Side chains at the interface of a nanobody and a PqqA binding protein

The target is a PqqA binding protein from Alphaproteobacteria, or possibly one domain of it: MTAETTQDLAAQDLATIVPALPRGVRLRFDEARQQWFLLGPERVFEPDETAIEILQRIDGTRSVEAIAEDLATRFEADRDEIAADVMAFLRGLANQRMIDL

The starting binder is a nanobody (VHH): QVQLVESGGGMVQPGGSLRLSCAASGFTFSSKAMAWVRRAPGKGPEWVSTILPGGHETYYADSVKGRFTISRDNAKNTLYLQMNSLKPEDTALYYCARPLGFFDWRDLSNFDYWGQGTQVTVSS

In silico complex, binder last:
């Protein structure tokens, strides 16, 4: 069945999806290792530099649309392509309970 | 047909410099992130550097920061890697590669096209 995944994509406007870090999940810079980590209760994600750009824009108030618009300007890239990639990244983290969508 | 053709490899002594080029065709080069990936003898592939479409956002593996500079000329559909202060550990086959998107390019499954590579050998 396609209902759950397809309905979620088809039913949601990127302007209405506001990502947030779940309780107990934090983005932290480790000074000793000089790298960023997304720390959760049961797992750790080590983002690359562009993933950090997404994560740093997650403040619980900006929509995915707003994040994508900002990143498209910074990356000098097509907004629709950025938005699709941002959503794919966030959905992967949400499946691991590291992001609330 | 997407084609990526690397050139500029060769032999050089430690401390030397080389400049790699990658000629791209068959796609809108200026709209895609581009990357260099290398494979040293006896090792798996290693991401080296990525540059975003505008040419202003660049990213480097820790092992090459400060020594390598990625750049692009979108008018010529050409990607470059300036390699300075070369070390024996930089010896590898260097590939020009196109990421599928703008994120998670350290995972090699996220590249859809690769060149044939150009050999860089750093030895005394």
């Amino acid at each position: 069945m396609t209902a759950e995944t397809t309905q979620d994509l088809a039913a949601q406007d990127l302007a209405t999806i506001v990502p947030a870090l779940p309780r107990g999940v934090r983005l932290r810079f480790d000074e000793a290792r000089q790298q960023w980590f997304l720390l959760g209760p049961e797992r750790v994600f080590e983002p690359d530099e562009t993933a950090i750009e997404i994560l740093q824009r997650i403040d619980g108030t900006r929509s995915v649309e707003a994040i994508a618009e900002d990143l498209a300007t910074r990356f000098e890239a097509d907004r629709d392509e950025i938005a699709a990639d941002v959503m794919a990244f966030l959905r992967g983290l949400a499946n691991q309970r590291m992001i609330d969508l | 047909q997407v084609q990526l053709v690397e050139s500029g490899g060769g032999m050089v002594q430690p401390g030397g410099s080389l400049r790699l080029s990658c000629a791209a065709s068959g796609f809108t080069f200026s709209s895609k992130a581009m990357a260099w990936v290398r494979r040293a003898p006896g090792k798996g592939p290693e991401w080296v550097s990525t540059i975003l479409p505008g040419g202003h956002e660049t990213y480097y593996a820790d092992s090459v920061k400060g020594r390598f500079t990625i750049s692009r000329d979108n008018a010529k559909n050409t990607l470059y890697l300036q390699m300075n202060s070369l070390k024996p550990e930089d010896t590898a086959l260097y590939y020009c590669a196109r990421p599928l998107g703008f994120f998670d390019w350290r995972d090699l499954s996220n590249f859809d096209y690769w060149g044939q590579g150009t050999q860089v050998t750093v030895s005394s």

Residues are numbered sequentially along each chain, not by an antibody scheme. Every structure and outcome here is computed, and none is measured in an experiment.

The target site combines hydrophobic helix residues (A51, I54, L71, F75, I82, V86, F89) with polar T50, basic R74 and a loop running from F45 to E49. It is rich in acids: D48, E49, E76, E81 and D85. The binder meets it mainly through CDR2 and residues 102 to 106 of CDR3. Each variant is made from, and compared with, the best design so far, called the baseline.

Would F102L disrupt binding to the target? Prediction: yes, binding is weaker. In the baseline, CDR3 residue F102 rests against target A77 and I82, while its backbone hydrogen-bonds to target T50 and D85. Leucine is still hydrophobic, but the variant cannot be placed reliably on the target, which suggests that hydrophobicity alone is not enough here.

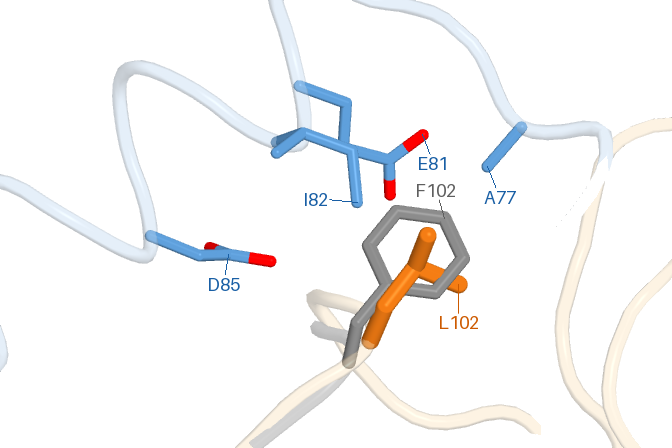
F102L, with the old side chain in gray, the new one in orange, and target A77, E81, I82 and D85 in blue. Each close-up shows one of several predicted models, with close polar atoms joined by dashes; the text follows the consensus of the predictions, so the two can differ.

Does F102N weaken or strengthen the binder's grip? Prediction: it weakens it. Asparagine puts a small polar amide where the ring meets target A77 and I82, and no dependable binding arrangement emerges. Those nonpolar neighbors probably offer an amide little in return for the water it must shed.

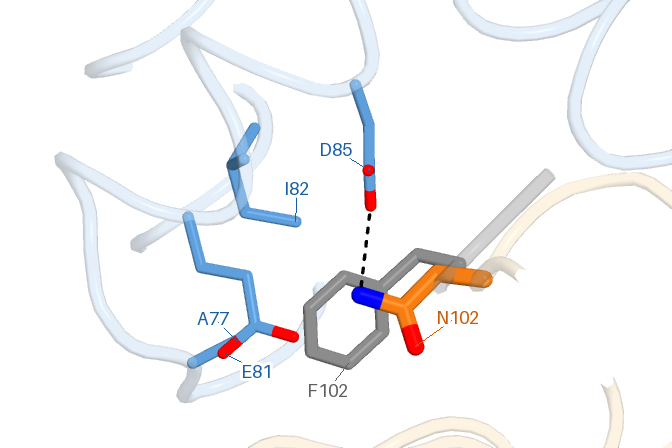
F102N beside target A77, E81, I82 and D85.

For binding, is D104K an upgrade or a downgrade? Prediction: a downgrade. D104 in CDR3 hydrogen-bonds through its backbone to target D48, which brings two negative charges close together. Lysine might seem a natural remedy, yet it leaves the binder's position uncertain. An opposite charge is apparently not sufficient at this spot.

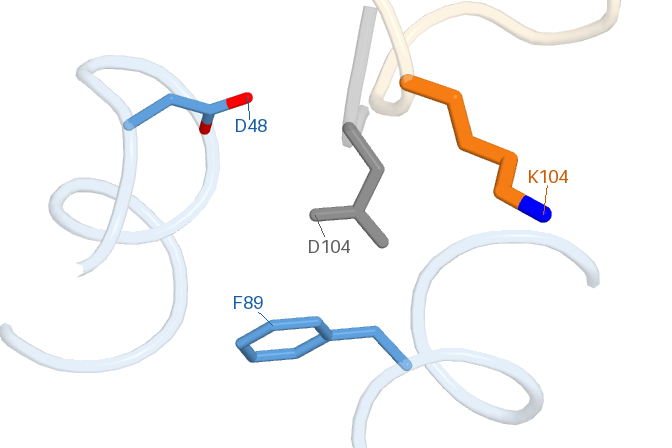
D104K laid onto the baseline pose, near target D48 and F89.

Would G54F disrupt binding? Prediction: yes, binding suffers. G54 in CDR2 only grazes target F75 and E76, and with phenylalanine there the complex is poorly defined. The ring may lack room, or the loop may need a backbone shape that glycine adopts more easily.

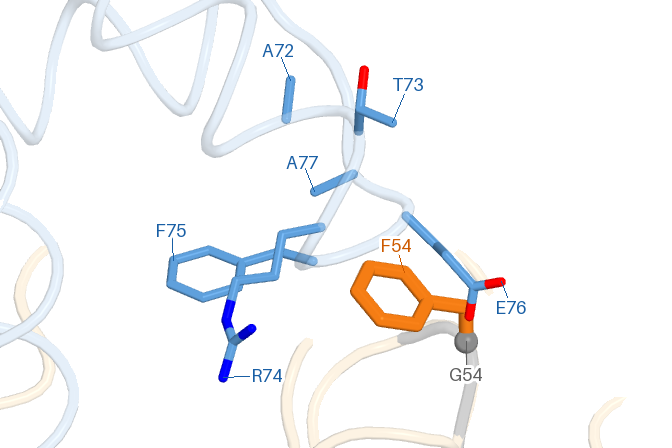
G54F laid onto the baseline pose, beside target residues A72 through A77.

Does F102I loosen or tighten the hold on the target? Prediction: it tightens it greatly, and this variant becomes the baseline. I102 keeps the backbone hydrogen bonds to target T50 and D85 and the contact with I82, while giving up A77. Elsewhere, binder F103 gains contact with target A51 and F89, and binder E57 with target F75. Binder H56 loses its hydrogen bond to target E76, and the charge of binder D104 no longer sits close to target D48.

Since leucine has the same atoms and does worse than phenylalanine, shape is the likely explanation. Isoleucine branches right next to the backbone, which may help seat the loop and its neighboring ring.

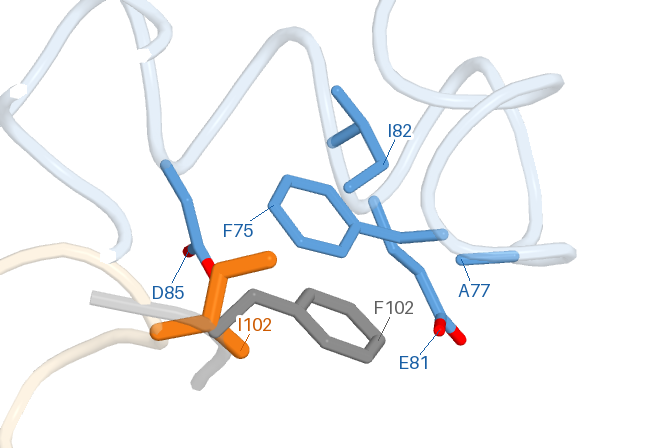
F102I among target F75, A77, E81, I82 and D85.

Is F103Y an upgrade or a downgrade for binding? Prediction: a large downgrade. F103 in CDR3 nestles among target T50, A51, I54, F75, D85, V86 and F89. Tyrosine adds only a hydroxyl, yet the variant has no trustworthy fit. This largely nonpolar pocket probably lacks the space or a well-placed partner for that group.

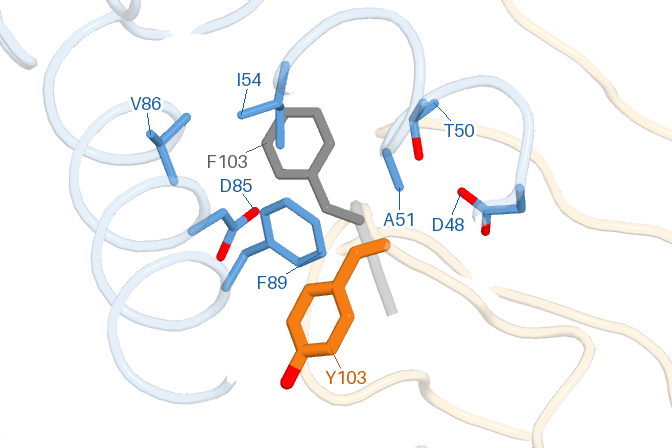
F103Y with target T50, A51, I54, D85, V86 and F89.

Would F103G disrupt binding to the target? Prediction: yes, severely. Glycine removes the ring that lies against target I54, F75, V86 and F89, and the binder no longer settles into a clear position. Taken with the tyrosine result, this suggests that the pocket needs to be filled, and with something nonpolar.

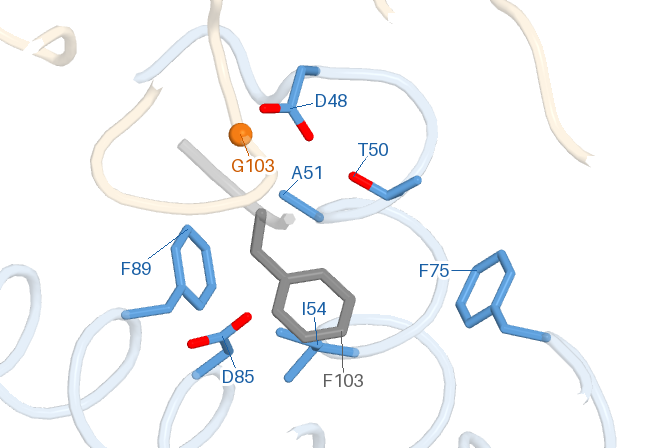
F103G laid onto the baseline pose, with target T50, A51, I54, F75 and F89.

Does S31R weaken or strengthen the grip? Prediction: it weakens it sharply. S31 in CDR1 makes only glancing contact with target E81. Arginine could in principle pair with that acid, but the modelled complex is too uncertain to show any such bridge. The old contact does not explain so large a loss.

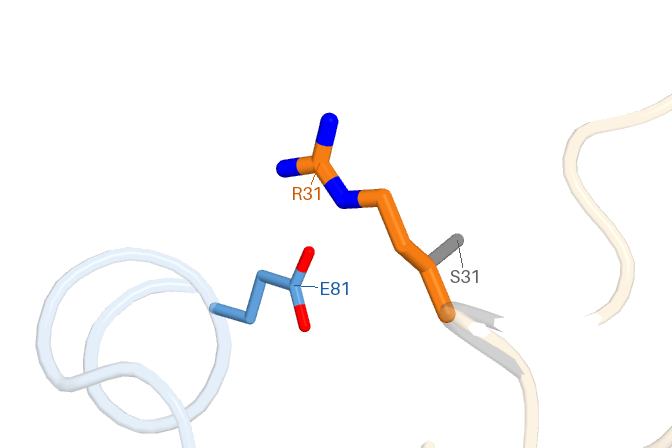
S31R laid onto the baseline pose, near target E81.

For binding, is Y59L an upgrade or a downgrade? Prediction: a steep downgrade. Y59 in CDR2 lies against target E49 and T50, whereas the leucine variant has no reliable placement. A shorter, branched side chain may be unable to cover the surface that the flat ring reaches.

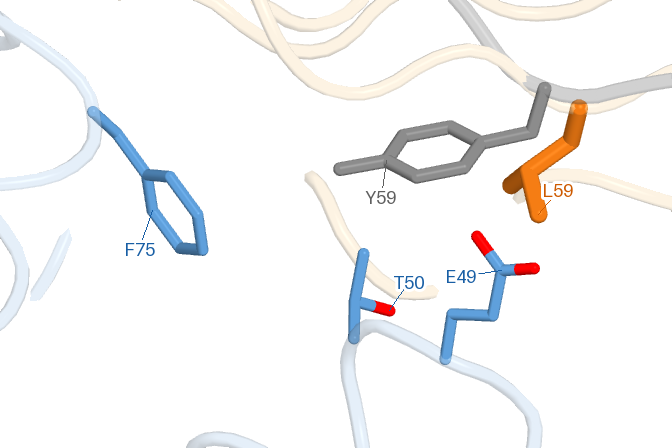
Y59L beside target E49, T50 and F75.

Would L100D disrupt binding? Prediction: yes, badly. L100 in CDR3 has no lasting contact with the target, so contacts cannot explain why the docking becomes uncertain with aspartate. Leucine may support the loop from within, or another negative charge may be unwelcome near an acidic site.

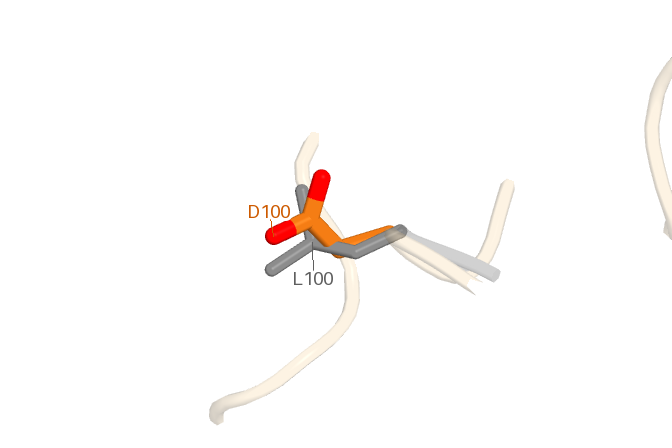
L100D laid onto the baseline pose, with no target residue close enough to draw.

Does E57Y loosen or tighten the binder's hold? Prediction: it loosens it greatly. E57 in CDR2 forms a salt bridge with target R74 and leans on target F75. Tyrosine removes the charge, and no convincing complex results. The ion pair seems to be worth more than any packing the ring might offer.

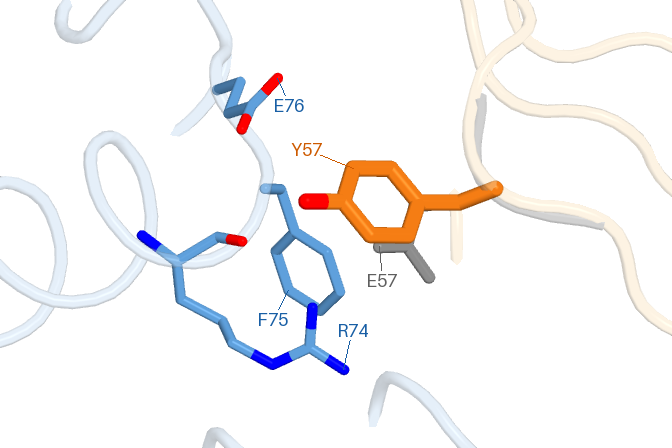
E57Y laid onto the baseline pose, near target R74, F75 and E76.

Is D104W an upgrade or a downgrade for binding? Prediction: a downgrade. Tryptophan reaches target F89 but gives up the backbone hydrogen bond to target D48. Binder F103 gains target I82 and loses A51, while target T50 loses both its contact with binder Y59 and its hydrogen bond to the backbone of binder I102. The bulky ring appears to win its contact by unsettling its neighbors.

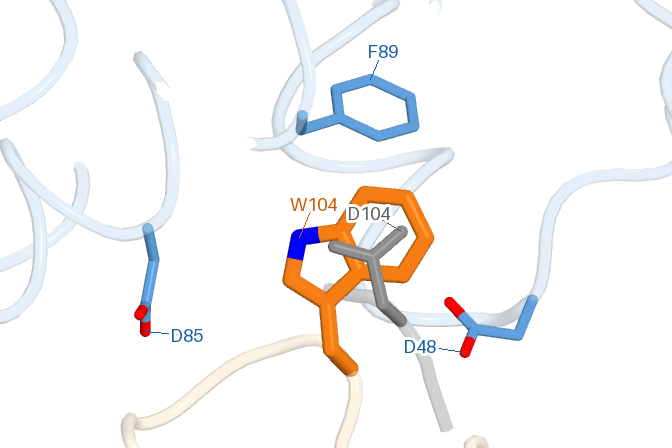
D104W with target D48, D85 and F89.

Would W105G disrupt binding to the target? Prediction: yes, drastically. W105 in CDR3 lies along target D48, E49 and T50, hydrogen-bonding to T50 and, through its backbone, to D48. With glycine, the binding arrangement is unresolved. Glycine both removes the side chain and frees the backbone, so the cause may be a floppier loop rather than the missing ring itself.

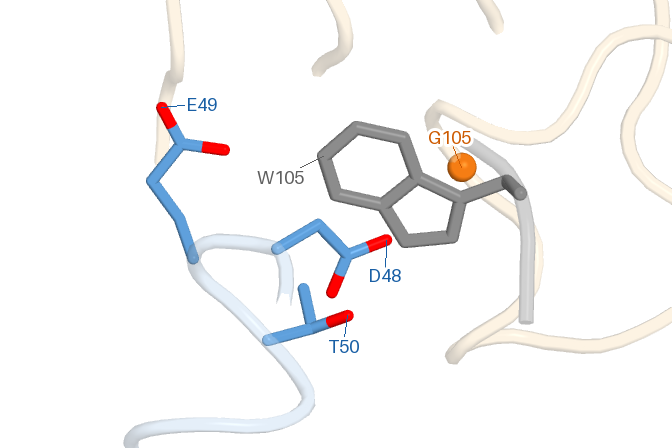
W105G beside target D48, E49 and T50.

Does D104K weaken or strengthen the grip now that the baseline carries I102? Prediction: it weakens it greatly. Aspartate supplies a backbone hydrogen bond to target D48, and lysine again leaves the binder without a dependable position. Losing on both backgrounds suggests that the long, charged side chain is itself a poor match.

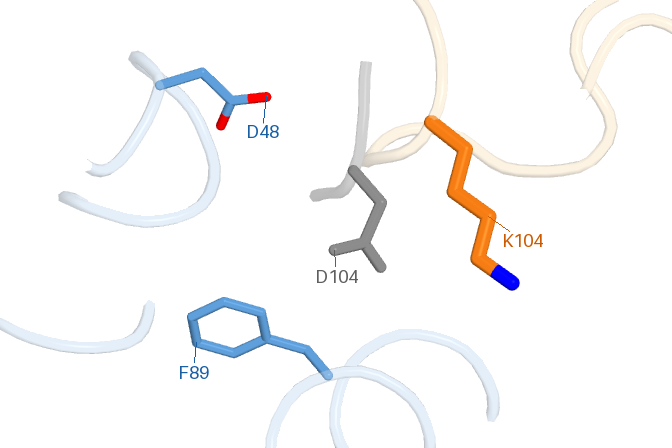
D104K near target D48 and F89.

For binding, is D104Y an upgrade or a downgrade? Prediction: a downgrade. Tyrosine touches target A88 and F89 and hydrogen-bonds to the F89 backbone, but the link to target D48 disappears. Binder F103 also trades target F89 for I82. As with tryptophan, the new aromatic contacts seem not to repay the loss of that bond to the target loop.

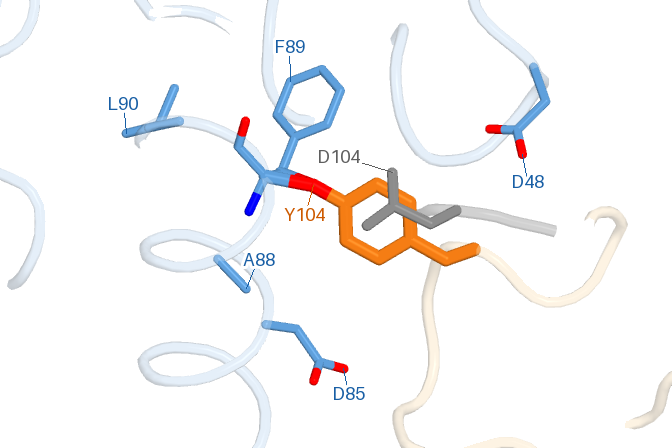
D104Y with target D48, D85, A88, F89 and L90.

Would D104Q disrupt binding? Prediction: no, it enhances binding, and Q104 joins I102 in the baseline. Glutamine keeps the backbone hydrogen bond to target D48 and adds hydrogen bonds to the backbone of target E46 and D48. It also fits against target F45, P47, D48, A51 and F89. Binder I102 gains target F75, although binder F103 loses target F89.

Glutamine is neutral and one carbon longer than aspartate, and its amide can donate hydrogen bonds. That combination probably lets it engage the backbone of an acidic loop in a way that the charged and aromatic alternatives do not.

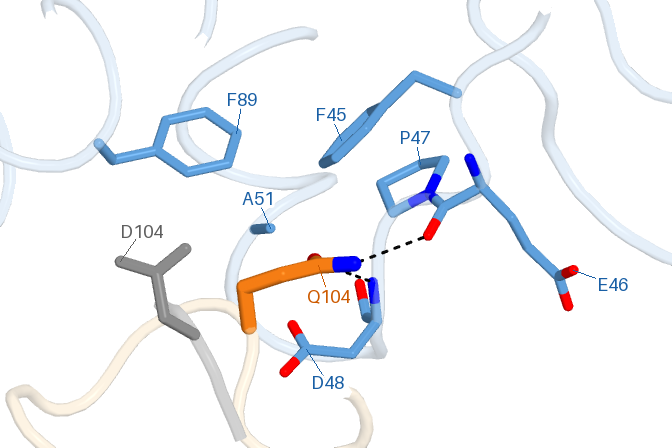
D104Q among target F45, E46, P47, D48, A51 and F89.

Does W105V weaken or strengthen the hold on the target? Prediction: it strengthens it, and V105 is carried into the baseline. Valine retains the backbone hydrogen bond to target D48 but sheds the ring's packing and its hydrogen bond to target T50. New backbone hydrogen bonds run from binder Q104 to target T50 and from binder R106 to target D48, while binder F103 loses target A51. Unlike glycine, valine restricts the backbone, so it may keep the loop in shape while letting it lie closer to the target.

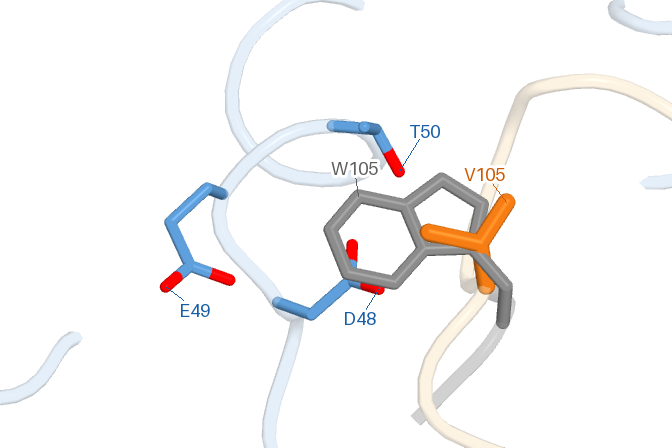
W105V beside target D48, E49 and T50.

The best design overall is F102I+D104Q+W105V, which has a confidently modelled interface and is predicted to bind far better than the start: QVQLVESGGGMVQPGGSLRLSCAASGFTFSSKAMAWVRRAPGKGPEWVSTILPGGHETYYADSVKGRFTISRDNAKNTLYLQMNSLKPEDTALYYCARPLGIFQVRDLSNFDYWGQGTQVTVSS

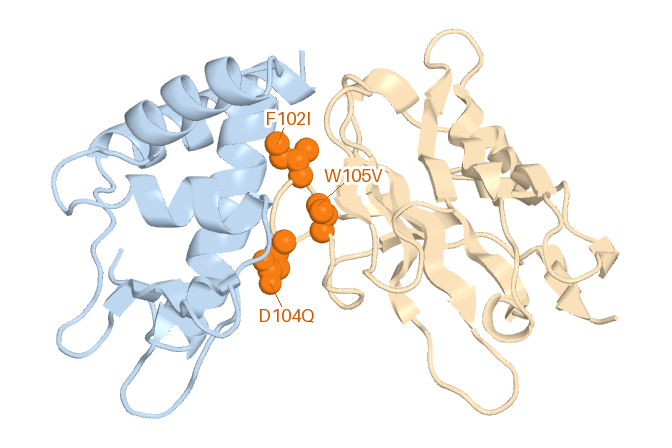
The whole final complex, with the target in pale blue, the binder in pale orange, and the side chains of I102, Q104 and V105 as orange spheres.

The predictions favor an interface carried by binder positions 102 to 106. Position 102 does best with isoleucine, a compact hydrophobe against target F75 and I82, and position 103 with phenylalanine in the nonpolar pocket. Position 104 favors glutamine's neutral amide, which reaches the target loop's backbone, and position 105 a small branched residue such as valine. Backbone hydrogen bonds tie this stretch to target D48, T50 and D85, and binder R106, which is never varied, forms a salt bridge with target E49.

In CDR2, the predictions favor keeping an acid at 57 opposite target R74 and tyrosine at 59 over target E49 and T50, while the untested binder L52 adds contact with target F75. They argue against leucine or asparagine at binder position 102, a hydroxyl at 103, glycine at 103 or 105, and lysine or large rings at 104. Positions with little or no target contact also call for care, since S31R, G54F and L100D all lower predicted binding.